Designing a minibinder against a bacterial NDP-sugar synthase

An aspartate closes the target sequence, at the end of a run of loops rich in arginine. These loops are the site on a bacterial NDP-sugar synthase where our 63-residue minibinder sits. All complexes here are computer models, and all binding outcomes are predictions drawn from them, not measurements.

Target: MWTPRGWTSRRARSSSVPLHAGRHSLRRDNTLLTWTMGGWTGIALALRGPADDRMASRLPTSLHPLAGRPVAWHVLRAISGARPPPCRILYCTVDSPELPGLTDIPAEVVAVPPGGDWWAAIASHLGAGDDGPFLVVDAAAVALRDSLDALIGGAPGRALRSAQGEPLAVWIADRAILERCAAGGLEALADACETVPPADPDEAFLVRDRASLARAGAVIQQRLIRRLMEGGVTFLKPETVLVDVDVTIGPDTVIYPGVVLEGGTTIGSETVIGPGCRIIDSQVGNGVELKGWNYLSGVKIRNRAVLEPYVRRGFD

Starting binder: MKLSDFQFKYKTKLGRTRYVAYDPENDRAYSYKLEGGKYFLLARETLDGLRDDYPNLKPNNED

Folding the sequences together gives this model.
Amino acid sequence: MWTPRGWTSRRARSSSVPLHAGRHSLRRDNTLLTWTMGGWTGIALALRGPADDRMASRLPTSLHPLAGRPVAWHVLRAISGARPPPCRILYCTVDSPELPGLTDIPAEVVAVPPGGDWWAAIASHLGAGDDGPFLVVDAAAVALRDSLDALIGGAPGRALRSAQGEPLAVWIADRAILERCAAGGLEALADACETVPPADPDEAFLVRDRASLARAGAVIQQRLIRRLMEGGVTFLKPETVLVDVDVTIGPDTVIYPGVVLEGGTTIGSETVIGPGCRIIDSQVGNGVELKGWNYLSGVKIRNRAVLEPYVRRGFD
Amino acid sequence: MKLSDFQFKYKTKLGRTRYVAYDPENDRAYSYKLEGGKYFLLARETLDGLRDDYPNLKPNNED
């Protein structure tokens, strides 16, 4: 189905190039669907340091853990999972090219000096051939889902705002808007954009303090657990359970209250995880019974094993 | 329980001795710890699984 007339804001694509309908994108990722579908570039901005937020921490907000991954990972994951997916993702950070905990998402790092012009650094990195549109997202704007799809499906020059009118630090812009606004920074970009609400109130989190981190975390936990329940897992008290993003659980497994599942933990099918268990980077097989208050770290519990209450493995 | 009730033993990585009562009919290896003169059940596993995790698993009458 062809897009609505108002949606296909084509710039830099001339009708004198219709003979190139099958032409590959000139970008390094070589994505053919990019230009035929109105491809786009994702930009995650990790520009705020520890003093710019109310975290009372030596770590910038974007690096704080949330469900076993940095806050920025959740932002990059949301960008990479948008529909259609981006042609490329840029992670823009102050002074450091390193991506600890983020390496499983294909993002190109762009380093900016403190107080530097982030768009100039990105434009220099992209070169003349990458014309957007660009989805610009703060690296602490977590829980985004359908709102990203809505922004990339419409015209550039729009930004998200909460129902309370708070900016959410998420913009869709074209190159012209960014070049015009770059000297004025993110404030000028926000002023150049029309605000729209998120698709769902649960997508309205710009994390800047410990309380907003906890609220965004609750949404992420609810989504993770709902997906596991849809896959056949029973949670007796889902609101009492913490599950990291990388955890897998087989069908017909039952999870009791107060369970914490961390890291790359895998749990098989038809297993019972008793109350108060904490399981870290461990493999738990099929038909296992953990009777409760078990602490497992870096171990394998084979099929049909039974652990009595309070039994601990991995440091005995 | 008493020491003769256990067919196997092994040591954990920290050197703690575990005593194993084995039910061959059901392939159930019951691991116990000894504390204060009393044996406490810790886990039930298959014998092969226990051997894979603790290669020092040996008959209790060895050494």

The binder's fourth strand pairs backbone to backbone with target V306 and E308, its helix faces target R302, and its first two strands reach that aspartate, D316. Each variant is built from and compared with the parent, the best design so far. Below, positions up to 63 are the binder's and higher numbers are the target's.

1. R44F, G49W and Y54N replace a strand residue paired with V306, a helix glycine grazing R302 and a loop tyrosine grazing R313. With these mutations, the binder likely ranks far below the parent. No reliable placement emerges, so contacts cannot explain the loss.

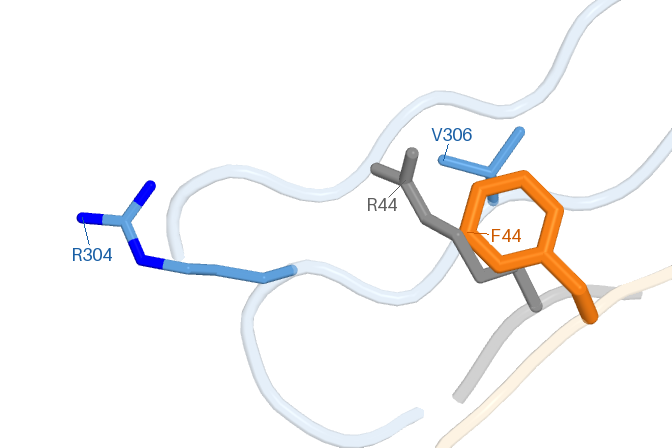
R44F beside target R304 and V306, with the old side chain gray, the new one orange and target residues blue. Dashes in these pictures mark polar contacts in a single prediction; the discussion ignores those that don't recur across predictions.

2. T17I in strand 2 and D48E in the helix alter residues without lasting target contacts, while D53N alters a helix aspartate salt-bridged to R302. Where these mutations are made, predicted affinity climbs sharply, and this variant becomes the parent. E48 lies against R302, N53 hydrogen-bonds to the K300 backbone, and Y54 gains a hydrogen bond to R313. Glutamate's longer reach and asparagine's ability to donate a hydrogen bond may both help, though neither is tested alone.

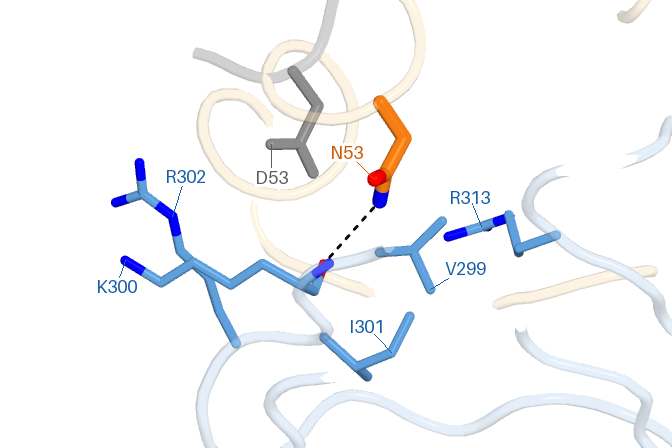
D53N among target K300, R302 and R313.

3. L41F, T46V and N53H change a strand leucine resting on E308, a loop threonine brushing R302 and the asparagine bonded to K300. Due to these mutations, the modelled interaction is severely undermined. F41 still meets E308, V46 contacts R302 and H53 keeps the K300 bond, but Y54 loses its R313 bond and its packing against D316. The K300 bond alone is apparently not enough.

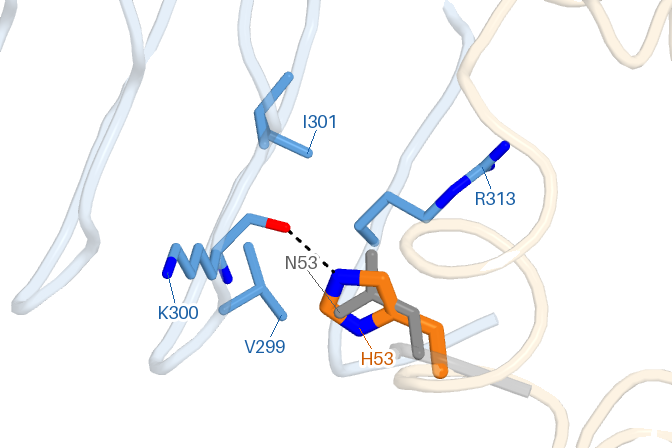
N53H with target V299, K300 and R313.

4. K13H changes a loop residue whose backbone bonds to D316, and E45M replaces a strand glutamate that touches A305 and salt-bridges R313. As far as predicted binding goes, the pair is highly detrimental. The binder's position becomes uncertain, perhaps because methionine offers R313 no countercharge.

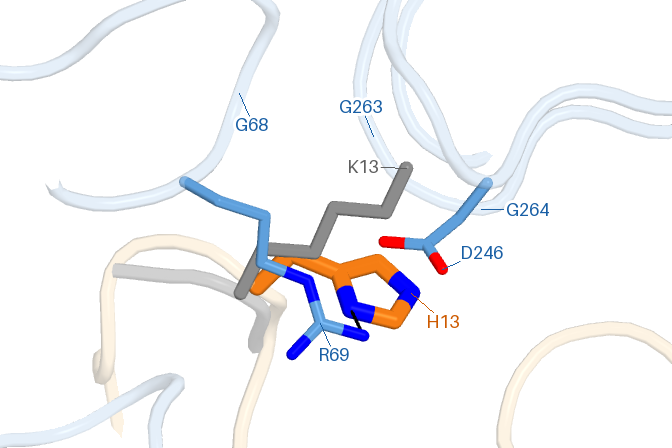
K13H near target G68, R69 and D246, with the parent overlaid on the new pose.

5. L42N replaces a strand leucine that pairs with E308 and leans on V311, and Y54E removes a ring that contacts R313 and D316. This variant is predicted to be strongly affinity-reducing. N42 keeps the leucine's contacts, but E54 hardly reaches R313, and K13 and L14 lose their backbone bonds to D316. The tyrosine may help hold the target's tail against the binder's loop.

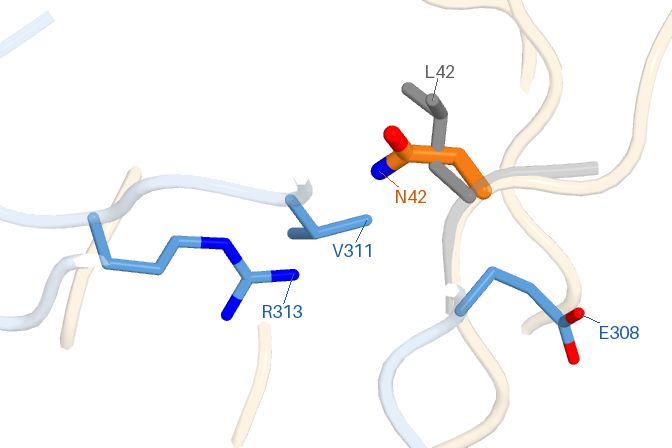
L42N beside target E308, V311 and R313.

6. S4R, L14K and G49D alter a loop serine with no stable contact, a loop leucine holding D316 and the glycine near R302. With all three, the binder likely ranks well below the parent. The model settles on no clear arrangement, leaving the cause open.

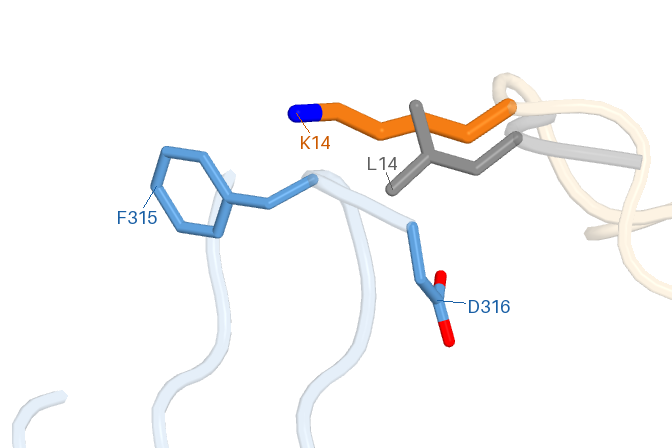
L14K next to target F315 and D316.

7. E45M, E48Q and Y54W replace the acid bridging R313, the acid against R302 and the tyrosine bonded to R313 and D316. Where they are made, computed affinity falls steeply. There is no dependable pose to inspect, but removing two negative charges opposite arginines is a plausible cost.

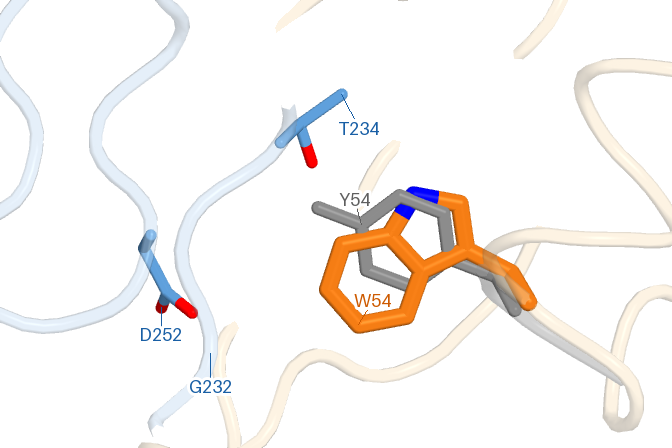
Y54W near target G232, T234 and D252, with the parent superimposed on the new pose.

8. K38E changes a strand 4 lysine with no steady partner, and N53D reverts the asparagine bonded to K300. Due to this pair, the predicted interaction is greatly weakened. D53 salt-bridges R302 again, while A43 loses L307 and Y54 loses R313. Charged aspartate cannot donate a hydrogen bond to the target backbone, and the salt bridge seems a poor substitute.

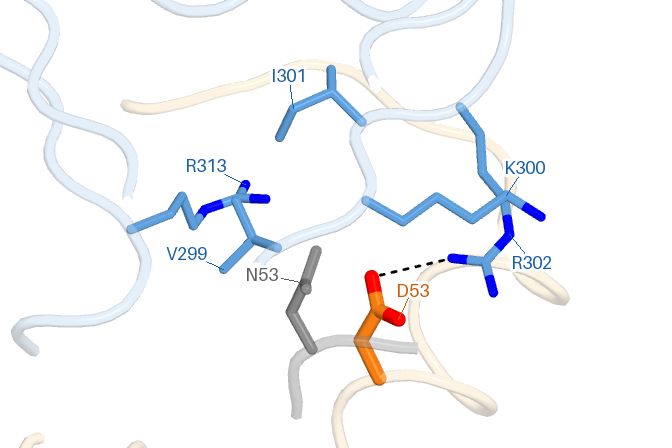
N53D among target K300, R302 and R313.

9. R44Q and N53F alter the residues bonded to the backbones of V306 and K300. For modelled binding, the combination is very detrimental. Q44 preserves the strand pairing, while F53 lies against V299 and R313 without the K300 bond. The L14 bond to D316 and the Y54 bond to R313 also disappear, suggesting that the new packing does not repay the lost hydrogen bonds.

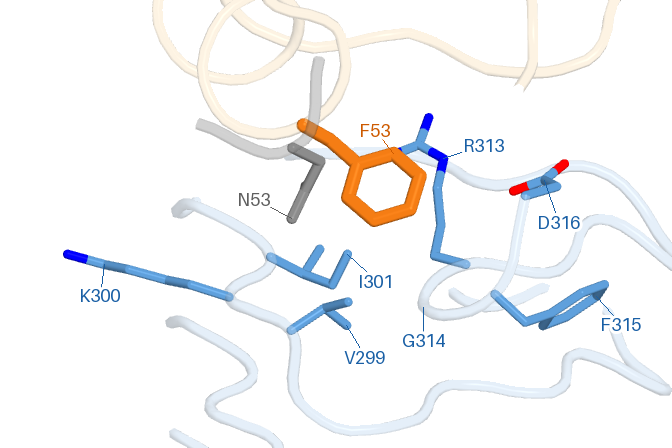
N53F with target V299, K300, R313 and D316.

10. G49N adds a side chain to the glycine skimming R302, and N53D again replaces the partner of K300. The prediction classes this variant as strongly affinity-reducing. Both new residues contact R302, and D53 salt-bridges it, but helix residue D52 loses its own bridge there. The helix side chains may be competing for one arginine.

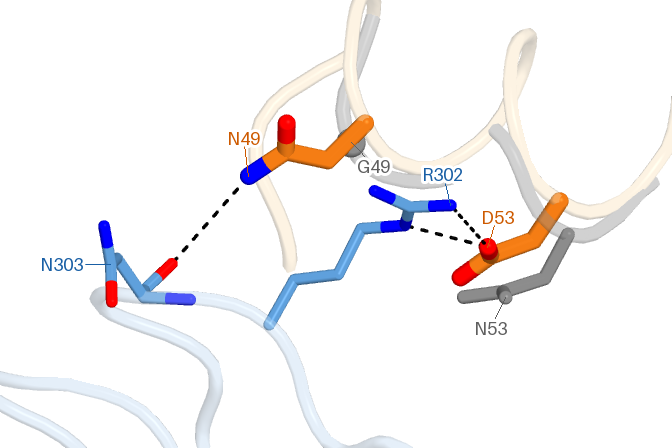
N53D and G49N near target R302 and N303, with the parent overlaid on the new pose.

11. A43F and R44M change neighbouring strand residues that rest on L307 and V306. With these two, the binder likely ranks far behind the parent. Its placement is unresolved, though a phenyl ring could plausibly crowd the paired backbones where a methyl group fits.

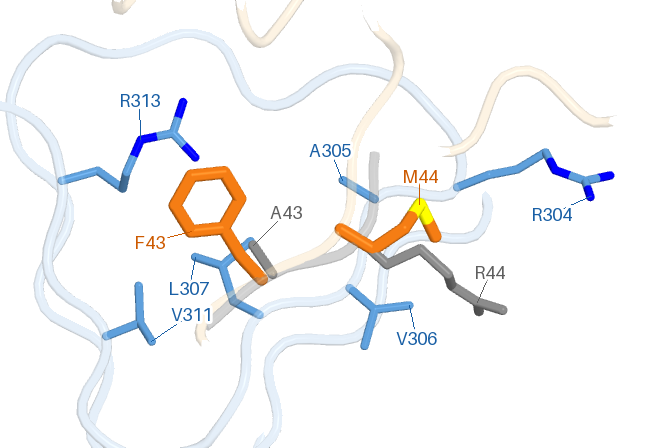
A43F and R44M along target R304, V306 and L307.

12. L41M and L42F replace the leucines lying against E308 and V311. Where both are made, predicted affinity slips, plainly but not drastically. F42 keeps its backbone bond and its V311 contact, but M41 only grazes E308, and A43 loses L307. The strand probably fits less snugly.

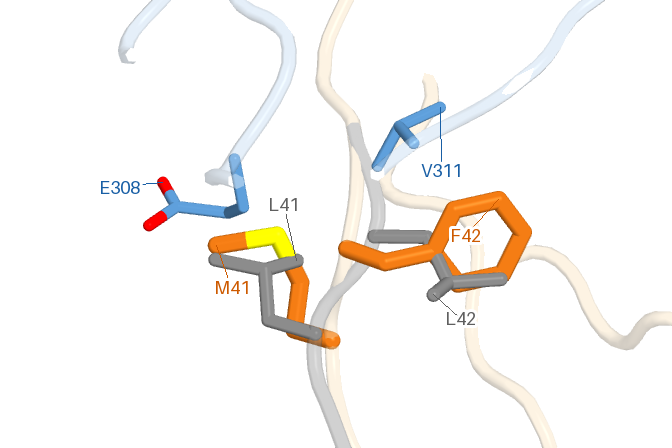
L42F and L41M beside target E308 and V311.

13. L14A, R28E and G49E alter the leucine holding D316, a strand 3 arginine near the like-charged R304, and the glycine by R302. Due to these mutations, the computed interaction is badly undermined. No trustworthy pose results, and any benefit from easing repulsion with R304 is apparently outweighed.

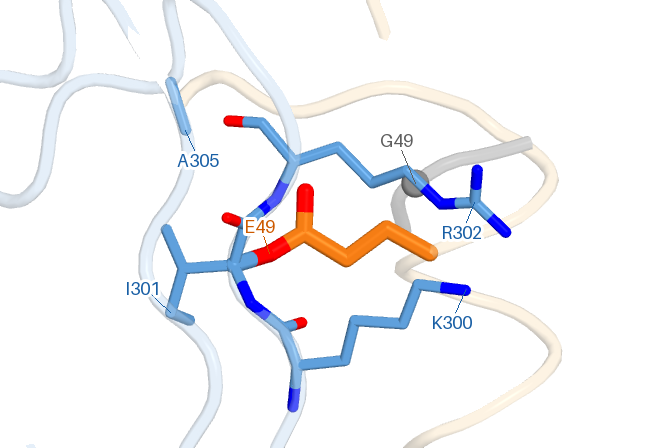
G49E with target K300, R302 and A305.

14. L41S, L42F and N53G change the residues contacting E308, V311 and K300. As far as expected binding goes, this set is highly detrimental. The complex is too uncertain to read, but serine offers less packing surface, and glycine both removes the amide and tends to loosen helices.

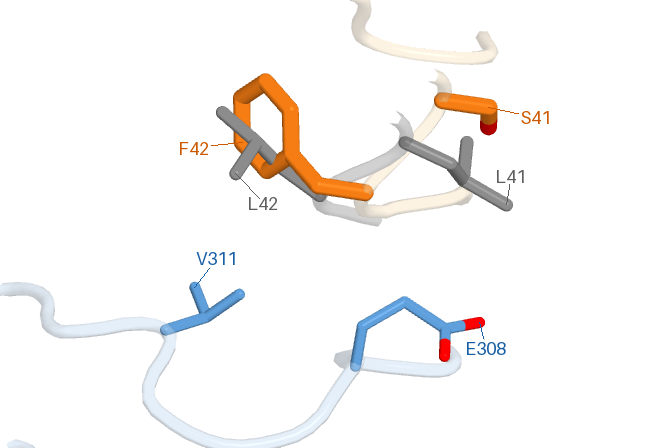
L42F and L41S beside target E308 and V311.

15. L42R and R44I replace the strand residues paired with E308 and V306. The variant is classed as strongly affinity-reducing in the model. No convincing placement is found; one possibility is that R42 suits neither the nonpolar V311 nor the positive R313 nearby.

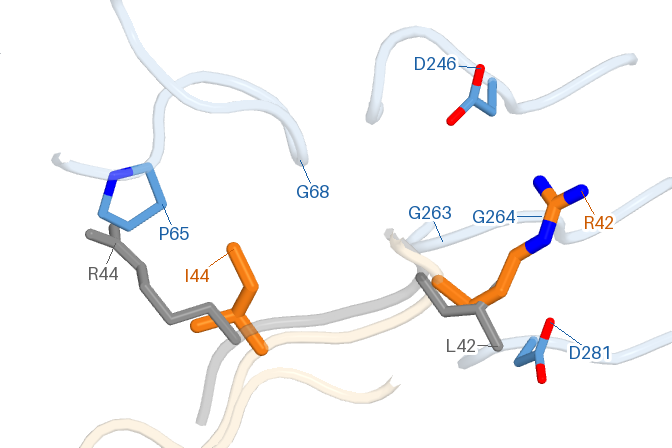
L42R and R44I near target P65, D246 and D281, with the parent superimposed on the new pose.

16. E45D shortens the acid that touches A305 and bridges R313, and T46S trims the threonine brushing R302. With this pair, the binder likely ranks above the parent, and it becomes the new parent. D45 keeps the salt bridge without touching A305, N53 now rests against R313, and R28 is no longer close to R304, although Y54 loses its R313 hydrogen bond. The smaller side chains may let the binder settle more comfortably, but neither can be credited alone.

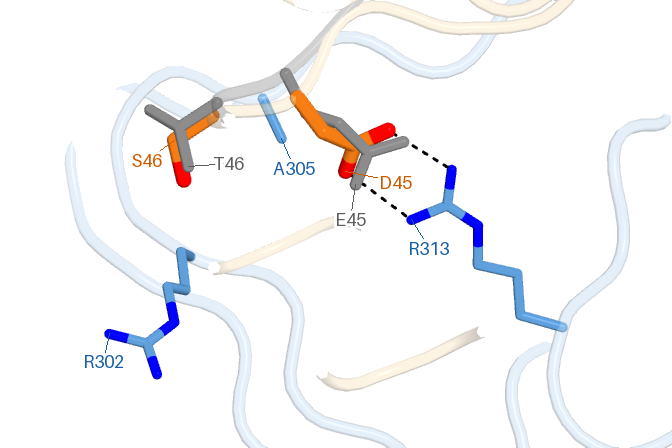
E45D and T46S with target R302, A305 and R313.

17. K13D, R16Q and E48Q change the lysine backbone-bonded to D316, a strand 2 arginine grazing D316, and the glutamate now salt-bridged to R302. Where they are made, predicted affinity drops sharply. The pose is unreliable, but charge offers an explanation: the binder becomes more negative near D316 and less negative near R302.

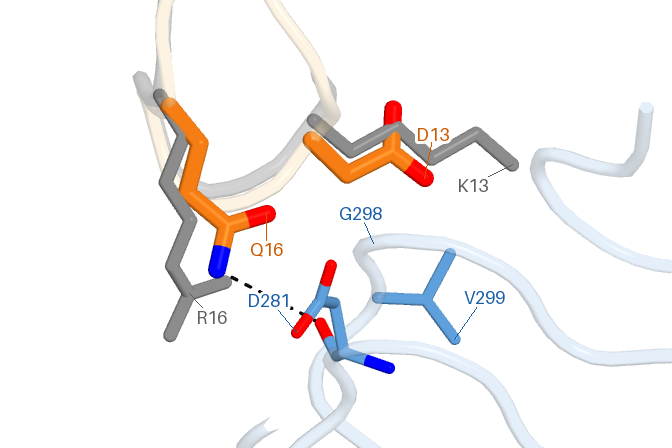
K13D and R16Q near target D281, G298 and V299, with the parent overlaid on the new pose.

The best design is variant 16, which carries T17I, E45D, T46S, D48E and D53N. It is predicted to bind far better than the starting binder, and its interface is modelled with confidence.

Final binder: MKLSDFQFKYKTKLGRIRYVAYDPENDRAYSYKLEGGKYFLLARDSLEGLRDNYPNLKPNNED

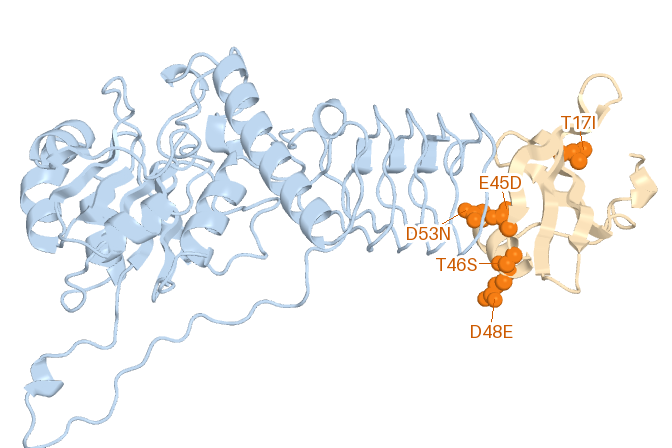
The final complex, with the target pale blue, the binder pale orange and side chains that differ from the start as orange spheres.

What does this target want? The predictions favor a binder strand that pairs with target V306 and E308 through R44 and L42, with leucines at 41 and 42 and a small alanine at 43 against target L307. They favor acids facing the target's arginines: D45 for R313, and E48 and D52 for R302. At 53 they favor a neutral asparagine bonded to the target K300 backbone. Target D316 is held by binder T12, the backbones of K13 and L14, and the tyrosine at 54.

The predictions disfavor variants that neutralize the acids at 45 or 48, enlarge A43 or G49, or replace K13, L14, L41, L42, R44, N53 or Y54. Because every mutation comes with others, these preferences are inferences from combinations. Together they favor matching the target's charges while keeping the hydrogen bonds to its backbone intact.